Biochemist: The target is carbon monoxide dehydrogenase subunit G from Paracoccaceae: MNLTTRTRLDDCPADIYARLSDPARLAHLNDSMQVIPTDPDAWTVKAQMNGADVEADLVCTVREAPDRLIYQATAQGLVITLEFVLSEEGDGTDLTVVLDFAGASMKGKMLMQGLKLMAPKMQTGLDKMVYKLARPT

The starting nanobody is: QVQLVESGGGLVQPGGSLRLSCAASGSISSIYLMGWYRQAPGEQRESVASMIFPVLVDYADSVKGRFTISRDNAKNTVALQMNSLKPEDTAVYYCHARALEGEEDVDYWGQGTQVTVSS

Co-folded model of the target and the binder:
Amino acid sequence: MNLTTRTRLDDCPADIYARLSDPARLAHLNDSMQVIPTDPDAWTVKAQMNGADVEADLVCTVREAPDRLIYQATAQGLVITLEFVLSEEGDGTDLTVVLDFAGASMKGKMLMQGLKLMAPKMQTGLDKMVYKLARPT
Amino acid sequence: QVQLVESGGGLVQPGGSLRLSCAASGSISSIYLMGWYRQAPGEQRESVASMIFPVLVDYADSVKGRFTISRDNAKNTVALQMNSLKPEDTAVYYCHARALEGEEDVDYWGQGTQVTVSS
Repeated sequence: MNLTTRTRLDDCPADIYARLSDPARLAHLNDSMQVIPTDPDAWTVKAQMNGADVEADLVCTVREAPDRLIYQATAQGLVITLEFVLSEEGDGTDLTVVLDFAGASMKGKMLMQGLKLMAPKMQTGLDKMVYKLARPT
Repeated sequence: QVQLVESGGGLVQPGGSLRLSCAASGSISSIYLMGWYRQAPGEQRESVASMIFPVLVDYADSVKGRFTISRDNAKNTVALQMNSLKPEDTAVYYCHARALEGEEDVDYWGQGTQVTVSS
């Protein structure tokens, strides 16, 4: 399952890349979210969703400053890939964000079927996440 | 082969609360979604709340903030807490489950429970 957001931002690619390269900023998405470094370019992300504790392992797999950044997360039998592509557009930036979900286990495949049913809400969630993470605190 | 048994319907005054419960039995390991639909007389059946296991939830706009879906993993039970009930919430409420059996989605339904909100 693949979702894409494209947006134009006023800041230059280097400034936006710097914000997106800091996973600690994920804590701004949800008051219960904790981002815990585990190794260079690796984190554990913990949150509470709908009364349940959830946990993901997050790694940065590609750093091509200021143009491209890729994260991969694993949670609940899903593999989640988040790709940021930045290009200069006038004095600002065109940002393309691709969010990909794949089922790595039978349980992950079952969750994938459910996520497809919620695709419009997942798209809204991606748009909101990009808005929050790409802008200044 | 999934059976769904609802409970908890009834008559309540506006502003009141009810808690619906749905127990799933049978071949439940392939269930990935449980939820609630409702149907008022002369209307189409509509989704009220759904839970994609283990943590993703979705609500109809008309019930958001008033209704809460939850799961009791120990009993394979999904509950709907309905607060601040309005006359327009009057309907038959159906438990719904969706399972992935092979490569196909299969839907299961309960018999329904009446909820009546009347002054």

How does it sit?

Structural biologist: All structures and outcomes here are computed predictions, not measurements. Numbering runs sequentially along each chain. In the binder's CDR2, Ile52, Leu56 and Asp58 meet a largely hydrophobic helical stretch from target Gly114 to Lys121, while Val55 reaches target Met49, Asn50 and Val54. Binder Tyr32 in CDR1 and Leu100 in CDR3 cover target Met110 and Gln113.

Biochemist: Is Ile52Thr + Val55Leu + Asp105His stronger, weaker or unchanged?

Structural biologist: Weaker, by prediction, with no reliable pose. Threonine may be too polar beside target Gly114 and Met118, but the substitutions aren't separated.

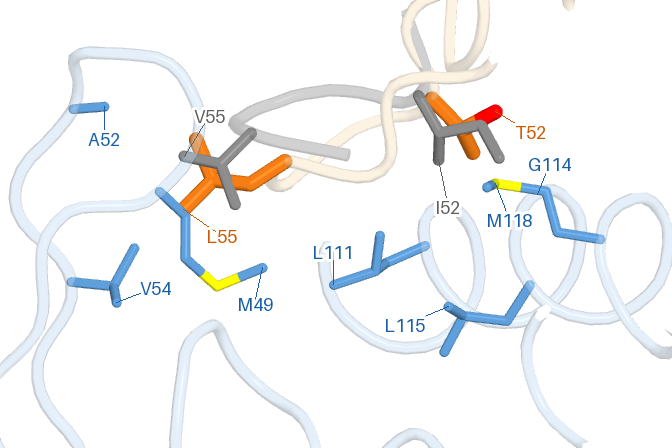
Ile52Thr + Val55Leu on the earlier pose, near target Met49 and Met118, with old side chains gray, new ones orange and target residues blue. Here and below, any dashes link polar atoms that lie close in one sampled model; the description keeps to bonds found in a majority of the models.

Biochemist: Does Ser29Asn + Leu33Phe improve or spoil binding?

Structural biologist: It is predicted to spoil it. The original CDR1 residues only graze target Met110 and Leu117, respectively, and the mutant's placement is uncertain, so contacts don't explain the loss.

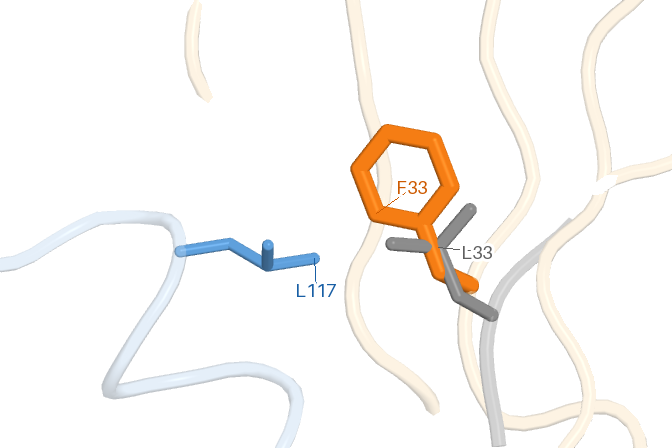
Leu33Phe beside target Leu117.

Biochemist: True or false: Ile52Val + Val55Leu binds less well than the parent sequence.

Structural biologist: False; it is predicted to bind better and becomes the parent sequence. Val52 still meets target Gly114 and Met118. Leu55 keeps target Met49 and trades target Val54 for Leu111 and Leu115, perhaps benefiting from its longer reach. The backbone hydrogen bond to target Asn50 passes from binder position 55 to Pro54, while binder Asp58 loses its salt bridge to target Lys121.

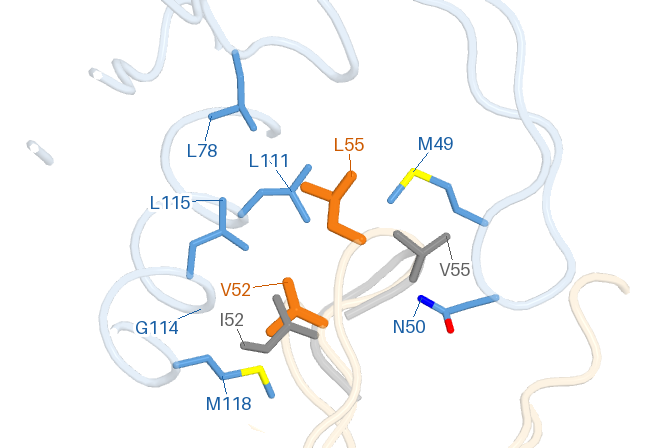
Ile52Val + Val55Leu near target Met49, Leu115 and Met118, with the old binder laid onto the new pose.

Biochemist: Which way does affinity move with Leu56Phe + Leu100Ala?

Structural biologist: Sharply downward in the prediction, leaving no dependable pose. Leu56 nestles among target Leu115, Met118, Lys121 and Met122, where a ring may not fit; alanine may also forfeit the contact with target Met110.

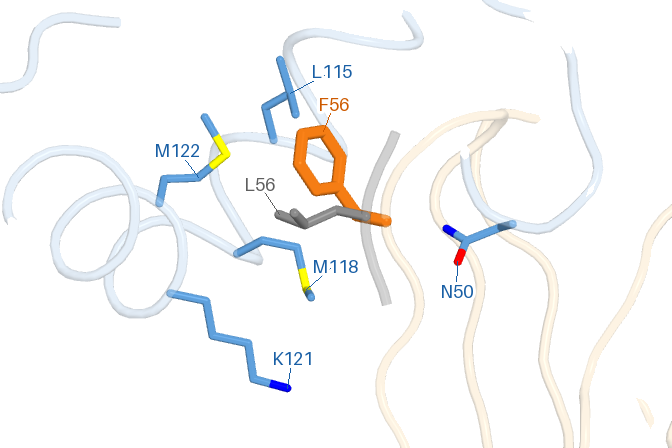
Leu56Phe among target Leu115, Met118, Lys121 and Met122.

Biochemist: Leu55Asp + Leu100Phe and the parent sequence bind about equally. True or false?

Structural biologist: False; modelled binding is far worse, and the pose is unresolved. Aspartate would put a charge where leucine meets target Met49, Leu111 and Leu115, which is probably costly, though Phe100 may contribute.

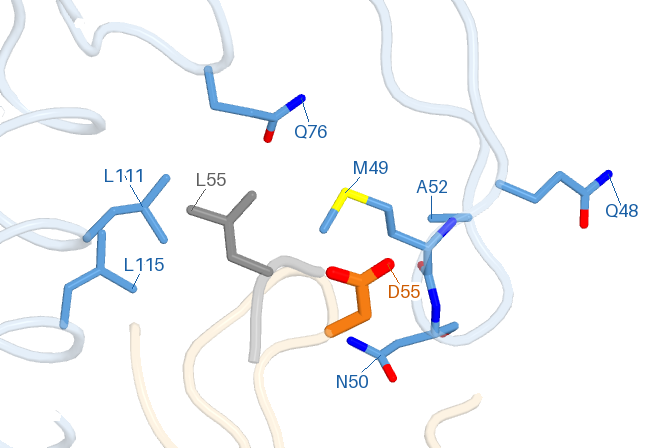
Leu55Asp on the earlier pose, near target Met49, Leu111 and Leu115.

Biochemist: Does binding get worse or better with Leu56Ile + Val57Asp?

Structural biologist: Better, the prediction says, and both carry forward. Position 57 exchanges packing against target Asn50 for a salt bridge and backbone hydrogen bond to target Lys121. That pairing may outweigh Ile56 letting go of target Leu115 and Met122 while keeping Met118 and Lys121.

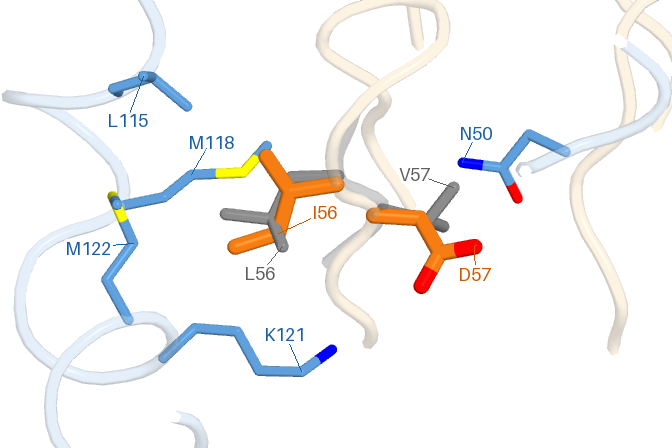
Leu56Ile + Val57Asp near target Asn50, Met118 and Lys121.

Biochemist: Where does Ile56Val + Val106Tyr belong: stronger, weaker or unchanged?

Structural biologist: Stronger, as computed, making it the parent sequence. Although smaller, Val56 adds target Met122 to Met118 and Lys121. Position 106 has no steady contact before or after, but neighbouring Asp105 gains a hydrogen bond to target Gln113, so either substitution could matter.

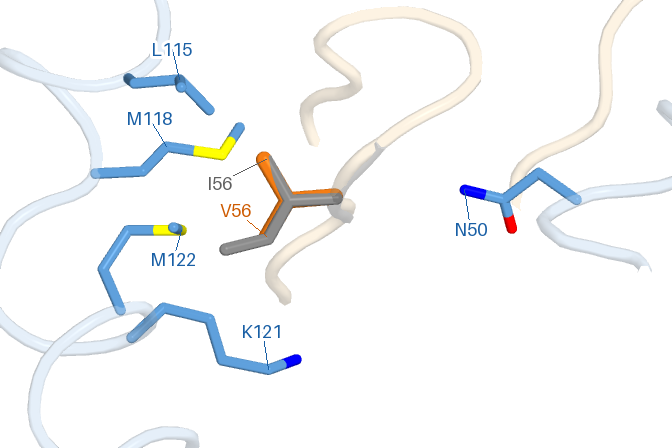
Ile56Val beside target Met118, Lys121 and Met122.

Biochemist: Does Ser29His + Arg98Glu tend to help or spoil binding?

Structural biologist: It spoils predicted binding badly, with no trustworthy placement. Ser29 and Arg98 merely brush target Met110 and Leu117, which explains little; the charge reversal might disturb CDR3.

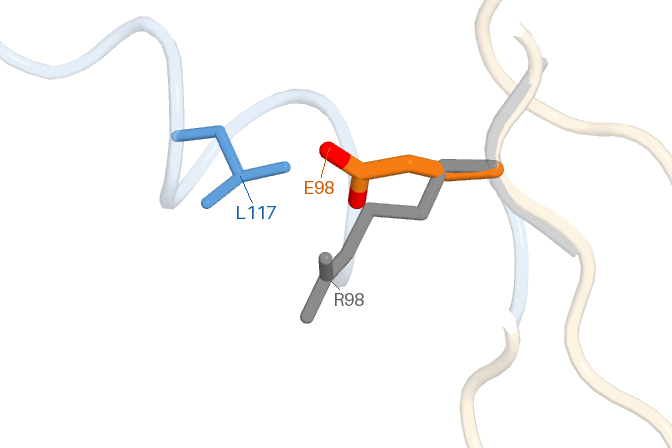
Arg98Glu on the earlier pose, beside target Leu117.

Biochemist: True or false: Pro54Val + Val56Leu no longer binds as well as the parent sequence.

Structural biologist: True, it is expected to bind less well. Proline packs against target Ala52, Val54 and Gln76, and its backbone hydrogen-bonds to Asn50; its replacement makes only glancing contacts. Leu56 shifts from target Lys121 and Met122 toward Met49 and Leu115. Losing proline's rigidity may reshape the loop.

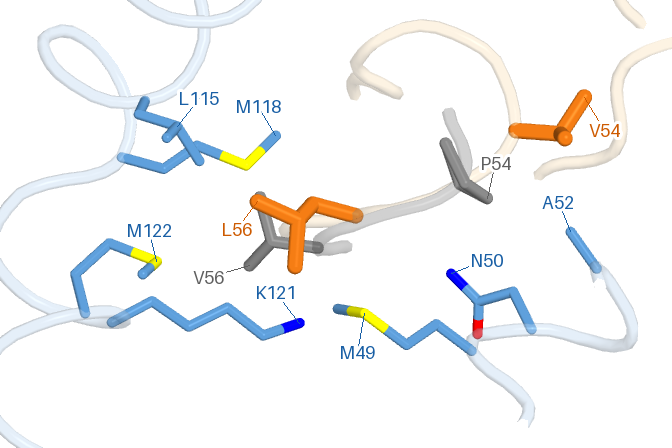
Pro54Val + Val56Leu near target Asn50, Ala52 and Met118.

Biochemist: Where does affinity go with Ile31Leu + Val52Thr?

Structural biologist: Far downward, by prediction, without a convincing pose. Threonine is about valine's size but brings a hydroxyl toward target Leu111, Gly114 and Met118. Both Thr52 mutants lose, suggesting a nonpolar preference, though neither isolates it.

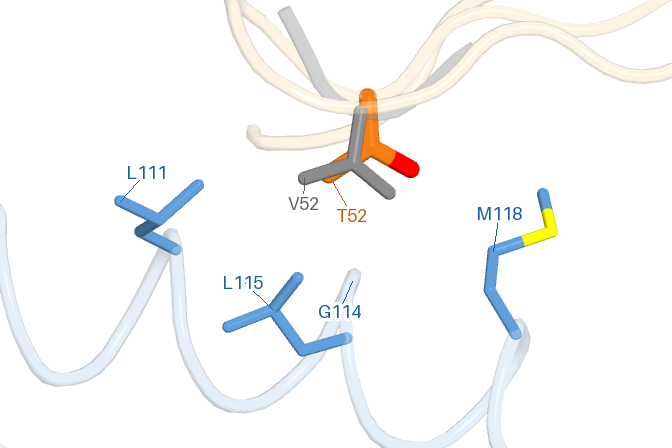
Val52Thr among target Leu111, Gly114 and Met118.

Biochemist: Is it true that Phe53Pro + Glu101Ile binds about as well as the parent sequence?

Structural biologist: No, it is modelled to bind worse. Phe53 rests on target Ala52, whereas proline only skims target Leu111. Position 101 makes no lasting contact either way, so lost packing or an altered CDR2 backbone seems likelier.

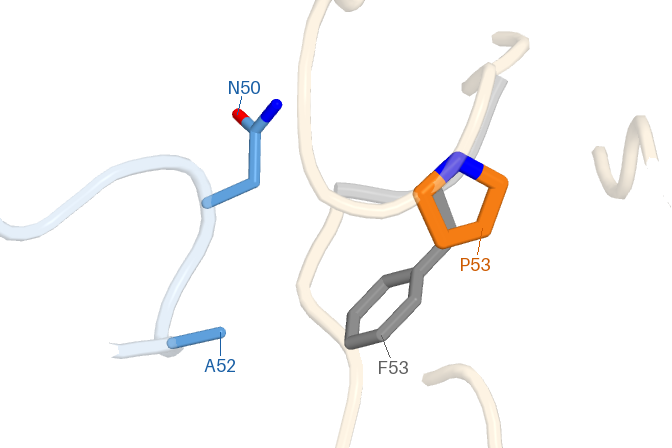
Phe53Pro near target Asn50 and Ala52.

Biochemist: Is binding better or worse with Tyr32Trp + Asp58Tyr?

Structural biologist: Much worse in the prediction, with no clear pose. Tyr32 lies against target Met110, Gln113 and Gly114, and Asp58 against target Lys121. Larger rings may crowd either site.

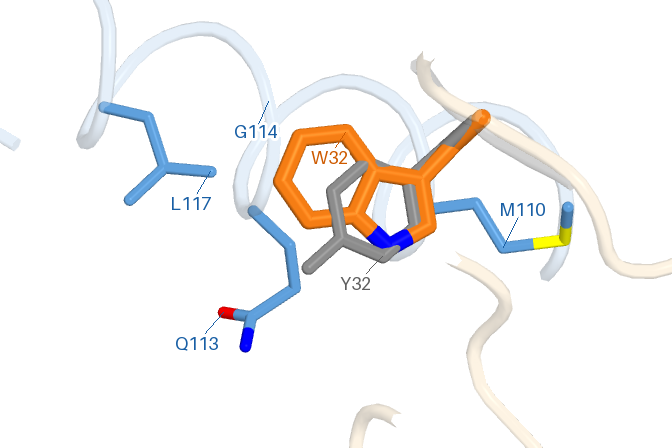
Tyr32Trp on the earlier pose, near target Met110, Gln113 and Gly114.

Biochemist: Sort Pro54Tyr + Asp58Ser: stronger, weaker or no change?

Structural biologist: Predicted to be far weaker, and not reliably placed. It removes both the proline beside target Asn50 and a negative charge near target Lys121; either could hurt.

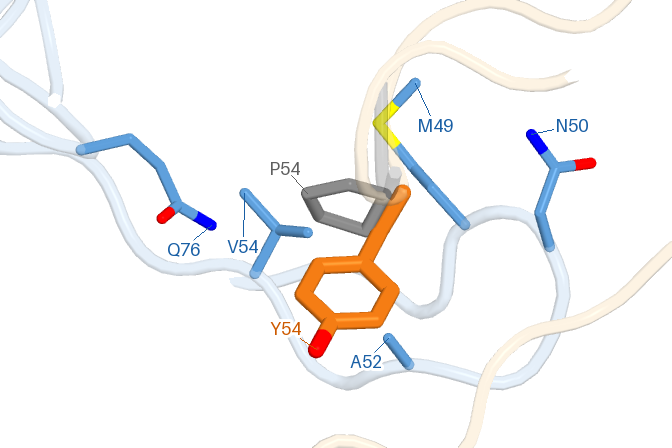
Pro54Tyr near target Asn50, Ala52, Val54 and Gln76.

Biochemist: Would Val52Pro + Pro54Asn + Asp105Gly improve binding or spoil it?

Structural biologist: Spoil it severely, as modelled, leaving the pose undefined. Relocating proline may distort CDR2, and glycine lacks the side chain for Asp105's hydrogen bond to target Gln113.

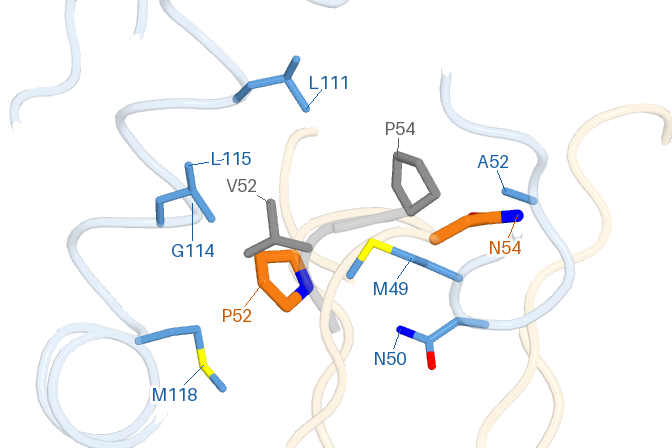
Val52Pro + Pro54Asn near target Asn50, Gly114 and Met118.

Biochemist: True or false: Val56Asn + Asp57Thr + Asp58Gln falls short of the parent sequence.

Structural biologist: True, computed binding is far poorer, with no settled pose. Asparagine brings polarity toward target Met118 and Met122, while both acidic groups near target Lys121 disappear, plausibly compounding the damage.

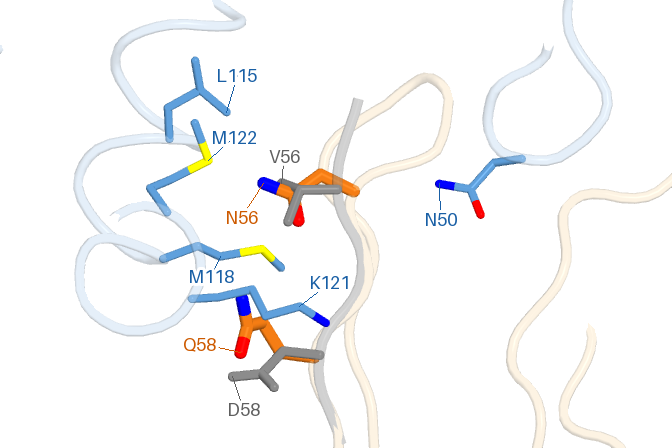
Val56Asn + Asp58Gln on the earlier pose, near target Met118, Lys121 and Met122.

Biochemist: Which direction does affinity take with Tyr32Phe + Leu55Thr + Val56Ile?

Structural biologist: Steeply downward, by prediction. Position 32 loses its hydroxyl, position 55 turns polar beside target Leu115, and position 56 regains bulk. Without a credible pose, I can't apportion blame.

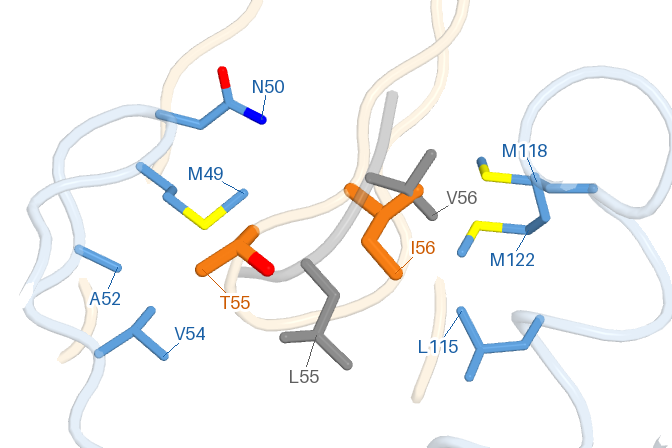
Leu55Thr + Val56Ile near target Leu115, Met118 and Met122.

Biochemist: Ile31Phe + Leu33Phe + Arg98Lys roughly matches the parent sequence. True or false?

Structural biologist: False; predicted binding improves, and all three are kept. Faint contacts become packing: Phe33 against target Leu117 and Met118, Lys98 against Leu117. Phe31, like isoleucine, only grazes target Met110. Better hydrophobic coverage may offset the lost hydrogen bonds from binder Asp57 and Asp105, while Val52 takes over target Leu115 from Leu55. Leu33Phe also appears in a losing mutant, so its context seems to matter.

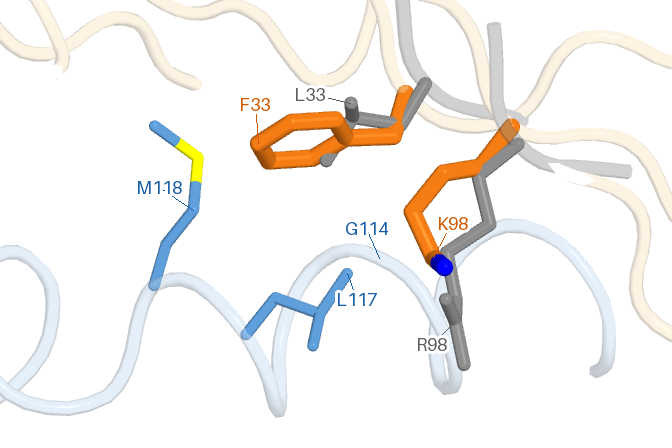
Leu33Phe + Arg98Lys beside target Gly114, Leu117 and Met118.

Biochemist: Does Tyr32Ser + Asp58Val make binding worse or better?

Structural biologist: Much worse, the prediction suggests. Ser32 keeps target Met110 but loses Gln113 and Gly114. Val58 adds target Met118, yet offers no charge to Lys121, and that extra packing apparently cannot compensate.

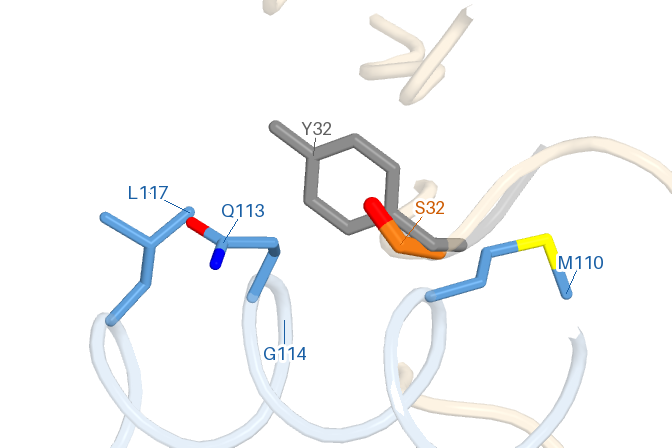
Tyr32Ser near target Met110, Gln113 and Gly114.

Biochemist: Which design is best overall?

Structural biologist: The one carrying Ile31Phe + Leu33Phe + Ile52Val + Val55Leu + Leu56Val + Val57Asp + Arg98Lys + Val106Tyr, with a confidently modelled interface and far better predicted binding than the start: QVQLVESGGGLVQPGGSLRLSCAASGSISSFYFMGWYRQAPGEQRESVASMVFPLVDDYADSVKGRFTISRDNAKNTVALQMNSLKPEDTAVYYCHAKALEGEEDYDYWGQGTQVTVSS

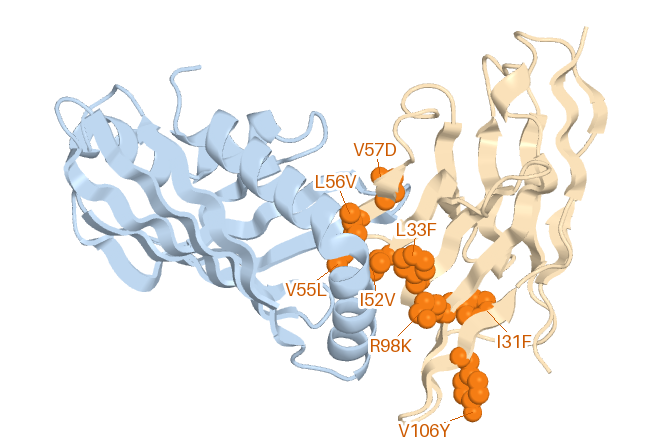
The final complex, with the target pale blue, the binder pale orange and side chains differing from the start as orange spheres.

Biochemist: So what does this target want?

Structural biologist: The predictions favor compact hydrophobic residues at binder positions 52 and 56, with valines covering target Leu111, Gly114, Leu115, Met118 and Met122. They favor keeping binder Phe53 and Pro54 against the patch around target Asn50 and Ala52, and Tyr32 over target Met110, Gln113 and Gly114. Binder Phe33 and Lys98 together cover target Leu117. Leucine at 55 and aspartates at 57 and 58, near target Lys121, also belong to the favored combination, though of these only Asp58 remains a firm contact.

Mutants fare worse with polar residues at 52, 55 or 56, a ring at 56, glutamate at 98, or replacements for Tyr32, Pro54 or Asp58. Because every mutant combines substitutions, each preference remains an inference.